The target is a DUF5659 domain-containing protein from Clostridia, or possibly one domain of it: MKREPFYTKDLHFAAYLLLEGYQPEIKVPFQGAKKVMFLYPEADFSTLRDLRTRFEGDKNLTVNLFDYVRAMRELGDRINYIKRETLKKEAGQNDRNEATGQQPTI

The starting binder is a 117-residue nanobody: QLQLVESGGGLVQAGGSLRLSCTASGSSVLMGWFRQGPGKEREFVASIFVIDGDTYYVDSVKGRFTISRDNAKNTLYLQMNSLKSEDTAVYYCAALTDDSDSGYQHWGKGTRVTVSS

This is the structural model for those sequences.
């Protein structure tokens, strides 16, 4: 049975999910948001919910350190890219509107 | 407190169409429709990410249902076409705000859709 898209704002859990083979859609949830959201619309919701429970509570959970650091760096780069692209779209909309004079700061 | 009010439910013949509405009292990040049929668990139907308009559907409704939102009225819609008896359920509007990771926090009371054969 298909479930709603699983989501998280937890970067560390999202990096763990990369190691488990799950690719997120990364979104800025509203203008000026500090955290992005990681969405998993093609993954089984209950499977990812169970993985979150393990990640948050299983003190014996292990990962390869090199792979995890790479996963964290990859997500960091993708977050920076998405934020830059969001700012470009906001600047382009402001140019077309002209009347607002609004300037994005981030 | 975010309030959600559904409308538009009713009785419709198979193959027919119906449009559900949900008016929200405030801002949200993700809005969606869920449904619960007789004797069944509640299931996801469709959702829309508010800022960019991206939509997500359960496979059984793709091509038949369209989720949309009117930003000015803060109203969520579900256009249901080619209705089947399997679509009979109470339909719930739900919303997620940016104050927790706890899933959808806000739910309407539901509106009943009955599809007759």
């Amino acid at each position: 049975m298909k479930r709603e898209p699983f989501y998280t704002k937890d970067l560390h859990f999202a990096a763990y999910l990369l190691l488990e083979g799950y690719q997120p859609e990364i979104k800025v949830p509203f203008q000026g948001a500090k955290k992005v959201m990681f969405l998993y619309p093609e993954a089984d919701f209950s499977t990812l919910r169970d993985l979150r429970t393990r990640f948050e509570g299983d003190k014996n959970l292990t990962v390869n350190l090199f792979d995890y650091v790479r996963a964290m760096r990859e997500l960091g780069d993708r977050i920076n890219y998405i934020k830059r692209e969001t700012l470009k779209k906001e600047a382009g909309q402001n140019d077309r509107n002209e009347a607002t004079g609004q300037q994005p700061t981030i | 407190q975010l309030q959600l009010v559904e409308s538009g439910g009713g009785l419709v013949q198979a193959g027919g169409s119906l449009r559900l509405s949900c008016t929200a009292s405030g801002s949200s990040v993700l809005m969606g429709w869920f449904r619960q049929g007789p004797g069944k668990e509640r299931e996801f139907v469709a959702s829309i990410f508010v800022i960019d308009g991206d939509t997500y559907y359960v496979d059984s409704v793709k091509g038949r249902f369209t989720i949309s939102r009117d930003n000015a009225k803060n109203t969520l819609y579900l256009q249901m076409n080619s209705l089947k008896s399997e679509d009979t359920a109470v339909y719930y509007c739900a919303a997620l705000t940016d104050d927790s990771d706890s899933g959808y926090q806000h739910w309407g009371k539901g509106t009943r859709v009955t599809v007759s054969s």

The site spans the target's strand residues Tyr7, Glu25, Lys27, Met37 and Leu39, loops at its N-terminus and around Pro29, and the helical residues Arg52, Thr86 and Glu90. Numbering is sequential along each chain, with no antibody scheme applied. Every structure and effect on binding here is a computed guess, presumably reasonable but never measured. Each variant is built on the best design so far, the incumbent, and compared with it.

With the starting design as the baseline, valine 29 to threonine plus leucine 96 to isoleucine leaves predicted affinity unchanged. Both new side chains resemble the old in size. Position 29 still rests on the target's Pro29, adding Met37, and position 96 stays against the target's Tyr7.

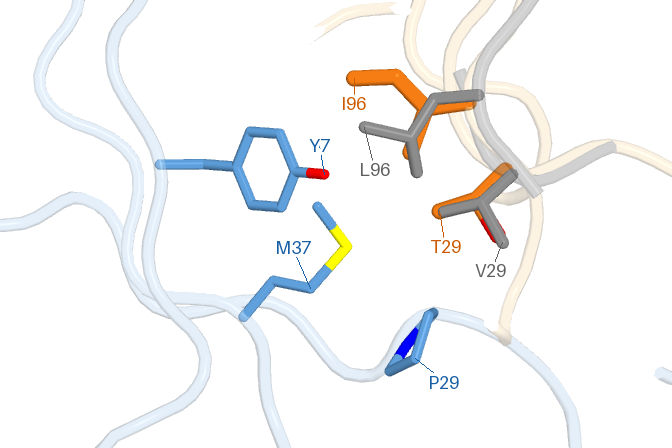
Valine 29 to threonine and leucine 96 to isoleucine, with old side chains gray, new ones orange, and target Tyr7, Pro29 and Met37 blue. Throughout, dashed lines are the polar contacts of just the one model drawn; the discussion ignores those that don't recur across predictions.

With isoleucine 51 to serine and tyrosine 104 to phenylalanine, the binder likely ranks alongside the incumbent. Serine trades packing on the target's Pro29 and Phe30 for a hydrogen bond to its Val28 backbone, perhaps an even exchange. Either ring at 104 lies against the target's Glu4.

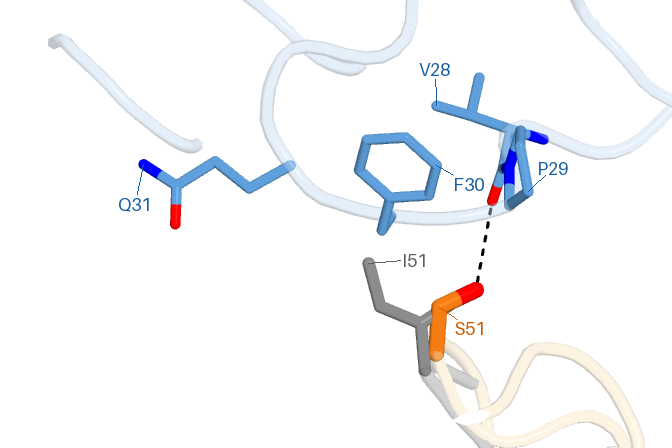
Isoleucine 51 to serine, beside target Val28, Pro29, Phe30 and Gln31.

Phenylalanine 49 to aspartate is predicted to be strongly unfavorable. The ring covers the target's Lys27, Pro29, Met37 and Leu39, whereas aspartate reaches only Lys27. It forms a salt bridge there, which apparently cannot make up for uncovering a largely hydrophobic patch.

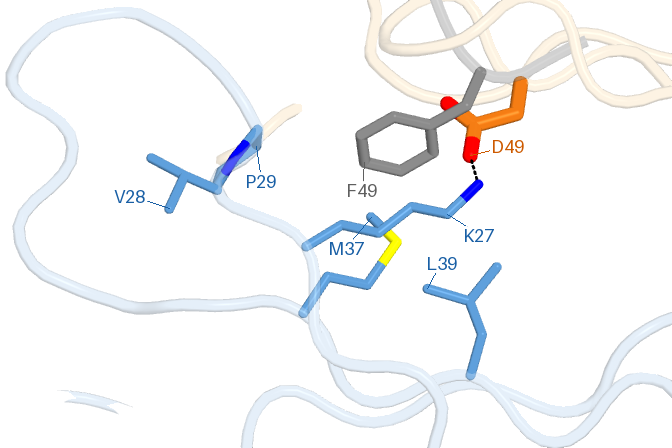
Phenylalanine 49 to aspartate, with target Lys27, Pro29, Met37 and Leu39.

With phenylalanine 49 to valine and aspartate 52 to tryptophan, the modelled interaction suffers badly. Valine only grazes the target's Leu39. Tryptophan finds contacts with the target's Lys27, Val28, Thr86 and Lys89, but gives up aspartate's salt bridge to Lys27. Either loss could contribute.

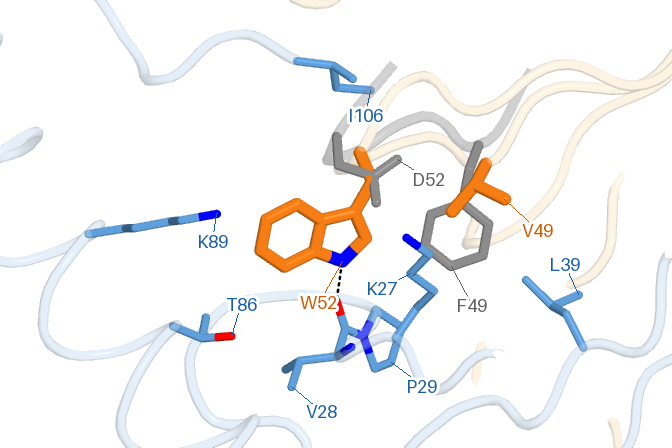
Phenylalanine 49 to valine and aspartate 52 to tryptophan, with target Lys27, Val28, Leu39, Thr86 and Lys89.

Per the model, valine 29 to phenylalanine with aspartate 101 to glutamate probably lowers affinity. Phenylalanine adds the target's Met37, and glutamate preserves a backbone hydrogen bond to its Arg52. However, binder Ile51 loses target Pro29 and binder Asp98 loses target Phe30, so the larger ring may disturb its neighbors.

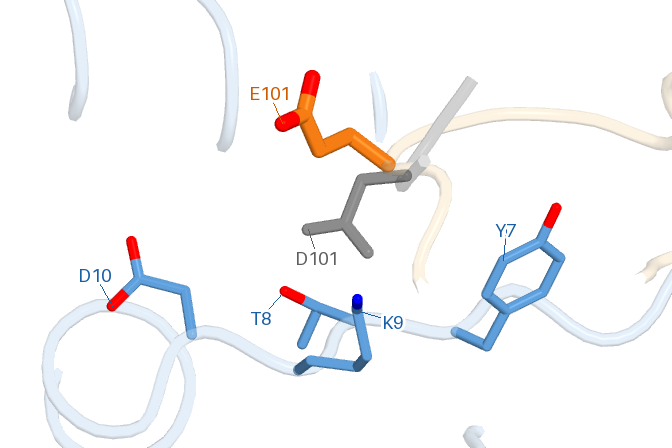
Aspartate 101 to glutamate, near target Tyr7, Thr8, Lys9 and Asp10.

Relative to the incumbent, isoleucine 51 to tyrosine raises predicted affinity. Isoleucine touches only the target's Pro29 and Phe30, while tyrosine lies along the loop from Val28 to Gln31 and hydrogen bonds to the target's Glu90. A broad ring with a polar tip seems well matched to this spot, and the substitution is carried forward.

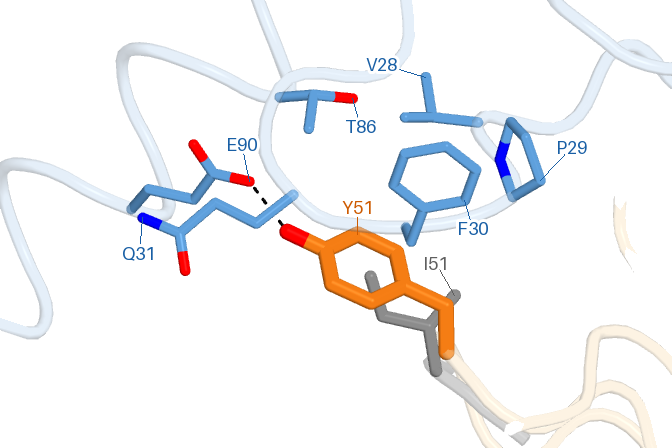
Isoleucine 51 to tyrosine, with target Val28 to Gln31, Thr86 and Glu90.

With serine 102 to valine, the binder likely ranks level with the new incumbent. Its hydrogen bond to the target's Tyr7 comes from the backbone, which valine supplies as well as serine.

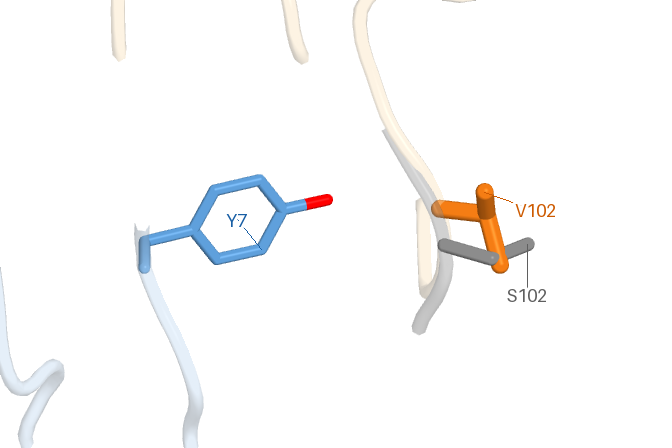
Serine 102 to valine, beside target Tyr7.

Pairing valine 29 to phenylalanine with aspartate 101 to proline is computed to be unfavorable. The ring gains the target's Phe30, but backbone hydrogen bonds from binder positions 98, 101 and 102 to target Lys9, Arg52 and Tyr7 disappear. Rigid proline may distort the binder's loop, though both variants carrying Phe29 fare worse, so the ring is also a suspect.

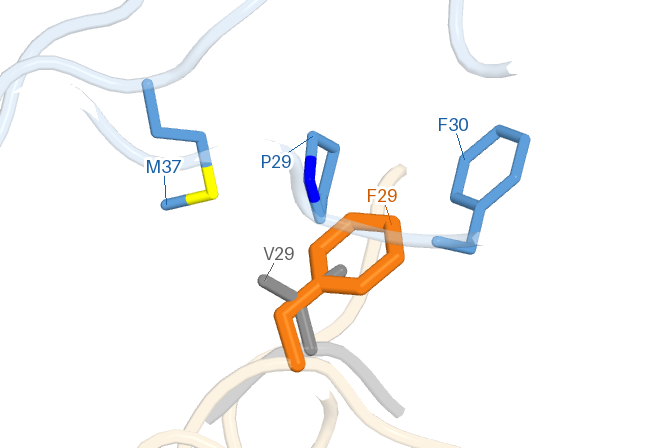
Valine 29 to phenylalanine, with target Pro29, Phe30 and Met37.

With aspartate 54 to tryptophan and leucine 96 to isoleucine, the predicted interaction benefits, and both join the incumbent. Aspartate pairs with the target's Lys27 but sits near the like charge of its Glu25. Tryptophan removes both attraction and repulsion, resting against target Lys27 and Pro41, while position 96 keeps target Tyr7. The contacts change more at 54, but neither substitution is tested alone.

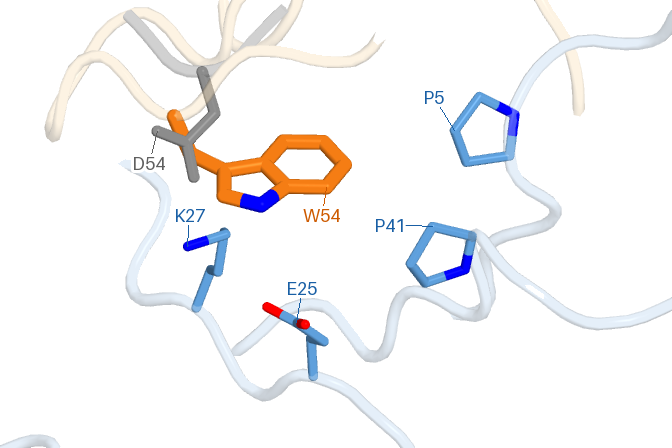
Aspartate 54 to tryptophan, with target Pro5, Glu25, Lys27 and Pro41.

According to the model, phenylalanine 49 to methionine with serine 100 to aspartate probably does not alter affinity. Methionine covers less than the ring but holds the target's Lys27 and Met37, suggesting that a long hydrophobic side chain can suffice. Position 100 retains its backbone bond to the target's Lys9.

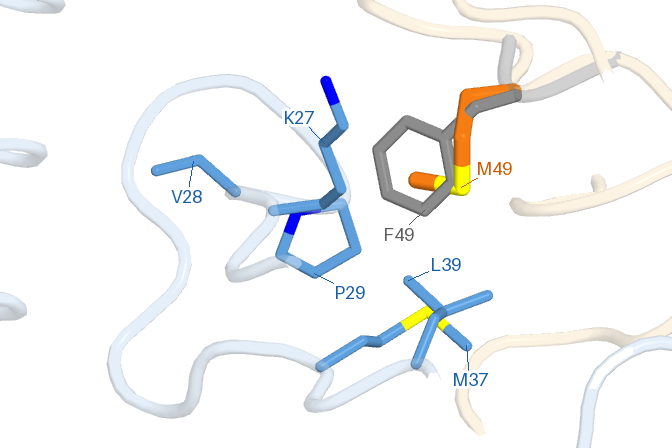
Phenylalanine 49 to methionine, with target Lys27, Pro29, Met37 and Leu39.

Leucine 30 to alanine keeps predicted affinity at the incumbent's baseline. Leucine only brushes the target's Leu39, so there is probably little to lose. Alanine makes no lasting contact, and the binder's Trp54 now reaches that target residue.

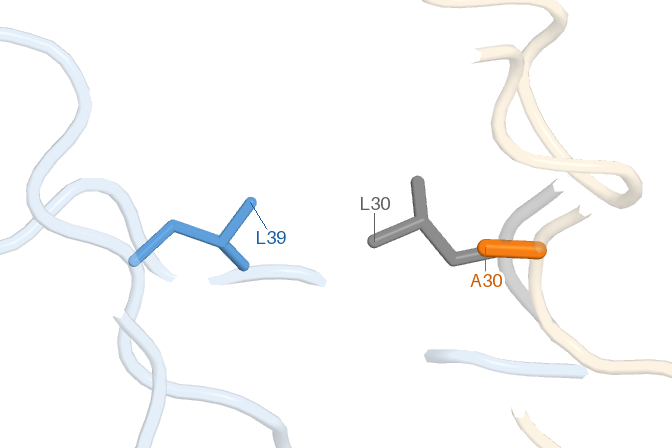
Leucine 30 to alanine, near target Leu39.

With tyrosine 51 to asparagine, the binder is expected to rank alongside the incumbent. Asparagine gives up much of the ring's packing and the bond to target Glu90, but keeps target Pro29 and hydrogen bonds to the neighboring Val28 backbone. That combination may compensate. The incumbent keeps Tyr51.

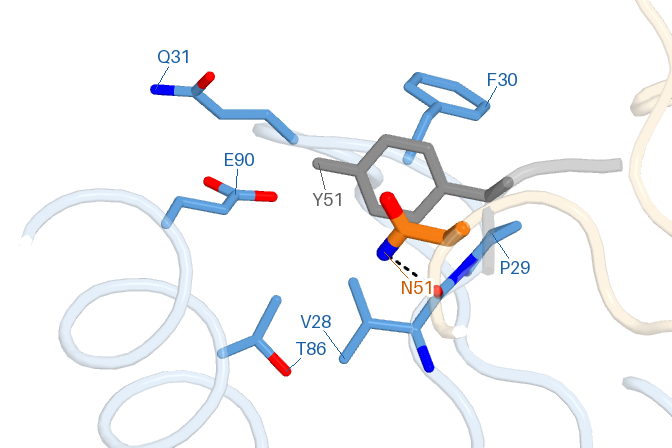
Tyrosine 51 to asparagine, with target Val28 to Gln31, Thr86 and Glu90.

For serine 102 to methionine plus tyrosine 104 to alanine, the prediction is strongly unfavorable. Methionine keeps the backbone bond to the target's Tyr7 and adds contact with its Arg52, while alanine loses the packing on its Glu4. Since other variants tolerate valine at 102 and phenylalanine at 104, the missing ring is the likelier cause, though it is not isolated.

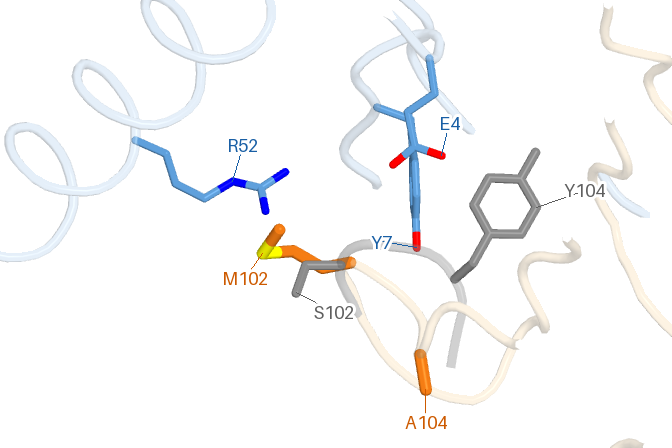
Serine 102 to methionine and tyrosine 104 to alanine, with target Glu4, Tyr7 and Arg52.

With tryptophan 54 to aspartate and serine 102 to glutamate, the modelled interaction benefits, and this variant becomes the incumbent. Glutamate keeps the backbone bond to target Tyr7 and adds a salt bridge to target Arg52. The restored aspartate again pairs with target Lys27 near Glu25, and the binder's Tyr56 regains hydrogen bonds to both. The new charge pair plausibly helps, but the gain belongs to the two substitutions together.

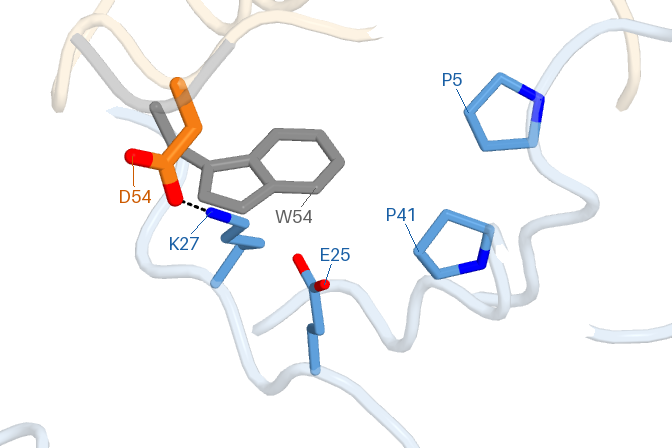
Tryptophan 54 to aspartate, with target Pro5, Glu25, Lys27 and Pro41.

Per the model, tyrosine 51 to serine probably lowers affinity. Like asparagine, serine bonds to the target's Val28 backbone, but it retains none of the ring's packing on that loop. Contacts with the target's Met1 and Lys2 also drop away. A hydrogen bond alone seems insufficient to replace tyrosine.

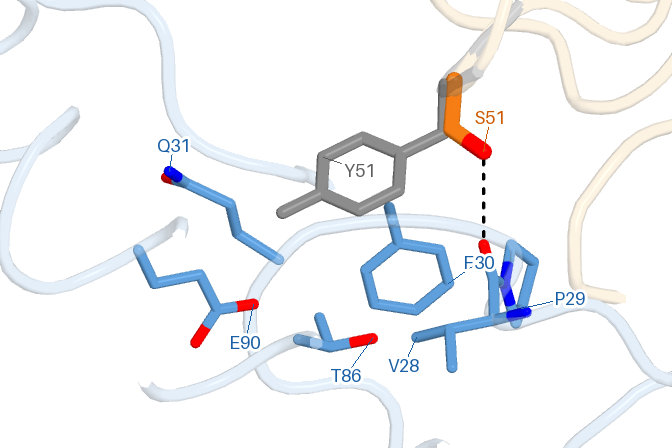
Tyrosine 51 to serine, with target Val28 to Gln31, Thr86 and Glu90.

Against the incumbent, aspartate 98 to isoleucine with glycine 103 to isoleucine sharply lowers predicted affinity. Their backbone bonds to the target's Lys9 and Tyr7 survive, and position 98 even adds target Pro29. Yet the binder shifts on the target and loses contacts at its N-terminus. Bulk in place of glycine may force the move, although losing the aspartate could also matter.

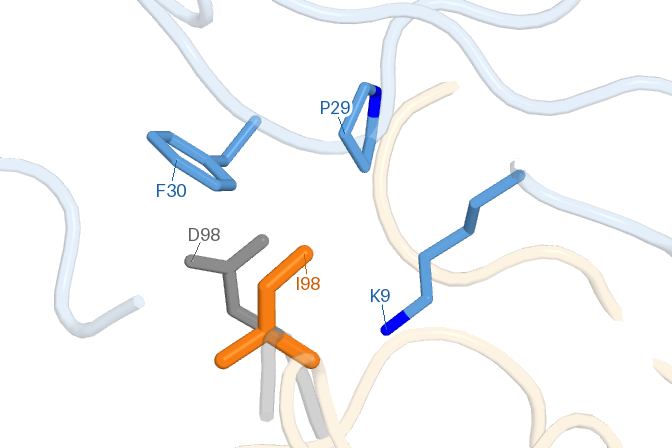
Aspartate 98 to isoleucine, with target Lys9, Pro29 and Phe30.

With aspartate 101 to isoleucine, the binder likely ties with the incumbent. In this background either residue merely skims the target's Tyr7, which may be why such different chemistry is tolerated.

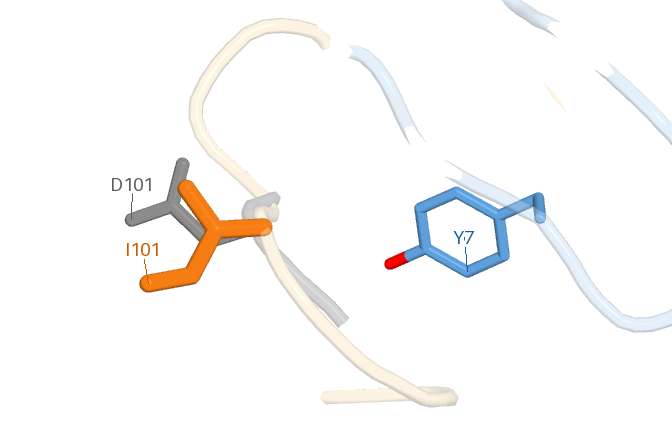
Aspartate 101 to isoleucine, near target Tyr7.

Tyrosine 51 to serine together with glutamate 102 to proline is predicted to be highly unfavorable. Serine again sheds the ring's contacts, and proline, with neither a backbone NH nor a charge, loses the bond to target Tyr7 and the bridge to target Arg52. The drop exceeds that for serine alone, suggesting that these links matter.

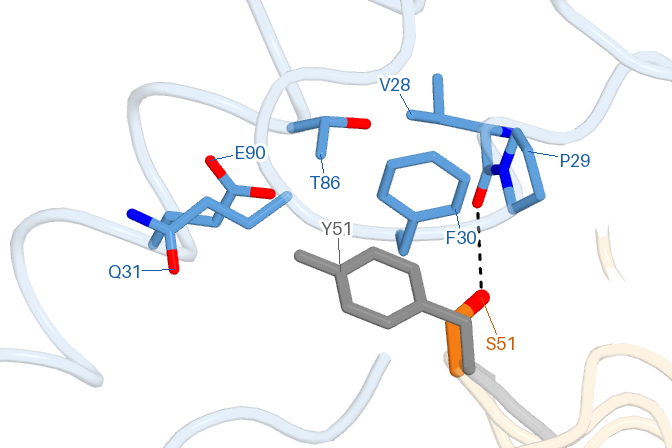
Tyrosine 51 to serine, beside target Val28 to Gln31, Thr86 and Glu90.

The best design overall carries isoleucine 51 to tyrosine, leucine 96 to isoleucine and serine 102 to glutamate, with position 54 back at aspartate. It ranks far above the start in the predictions, and its interface is modelled with confidence.

Its sequence is: QLQLVESGGGLVQAGGSLRLSCTASGSSVLMGWFRQGPGKEREFVASIFVYDGDTYYVDSVKGRFTISRDNAKNTLYLQMNSLKSEDTAVYYCAAITDDSDEGYQHWGKGTRVTVSS

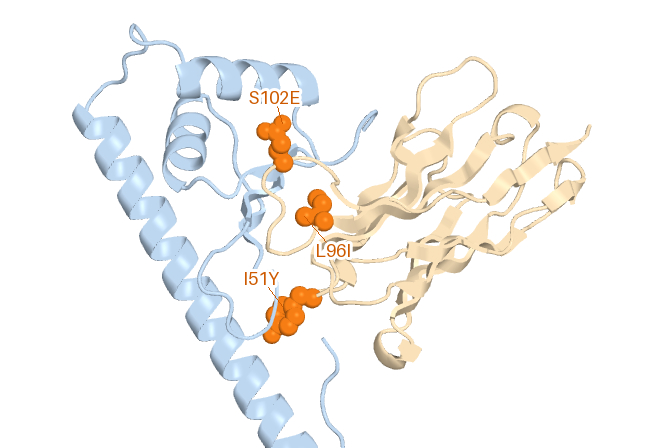
The final complex, with the target pale blue, the binder pale orange and side chains that differ from the start as orange spheres.

The predictions favor a large hydrophobic side chain at binder position 49, phenylalanine or methionine, over the target's Lys27 and Met37. At 51 they favor packing on the target's Pro29 loop combined with a hydrogen bond, which tyrosine supplies and asparagine matches in the one background tried. An aromatic ring at 104 appears to suit the surface at target Glu4.

Around this packing, the preferred design pairs binder Asp52 and Asp54 with target Lys27, although tryptophan is also workable at 54. Binder Glu102 meets target Arg52, and binder Tyr56 hydrogen bonds to target Glu25 and Lys27. The binder's loop from 98 to 103 holds target Tyr7 and Lys9 through its backbone, and accepts some side-chain variety at 100 to 102.

The predictions argue against short side chains at 49 and serine in place of Tyr51. On the less certain evidence of paired substitutions, they also discourage proline at 101 or 102, phenylalanine at 29, tryptophan at 52, isoleucines at 98 and 103, and removing the ring at 104.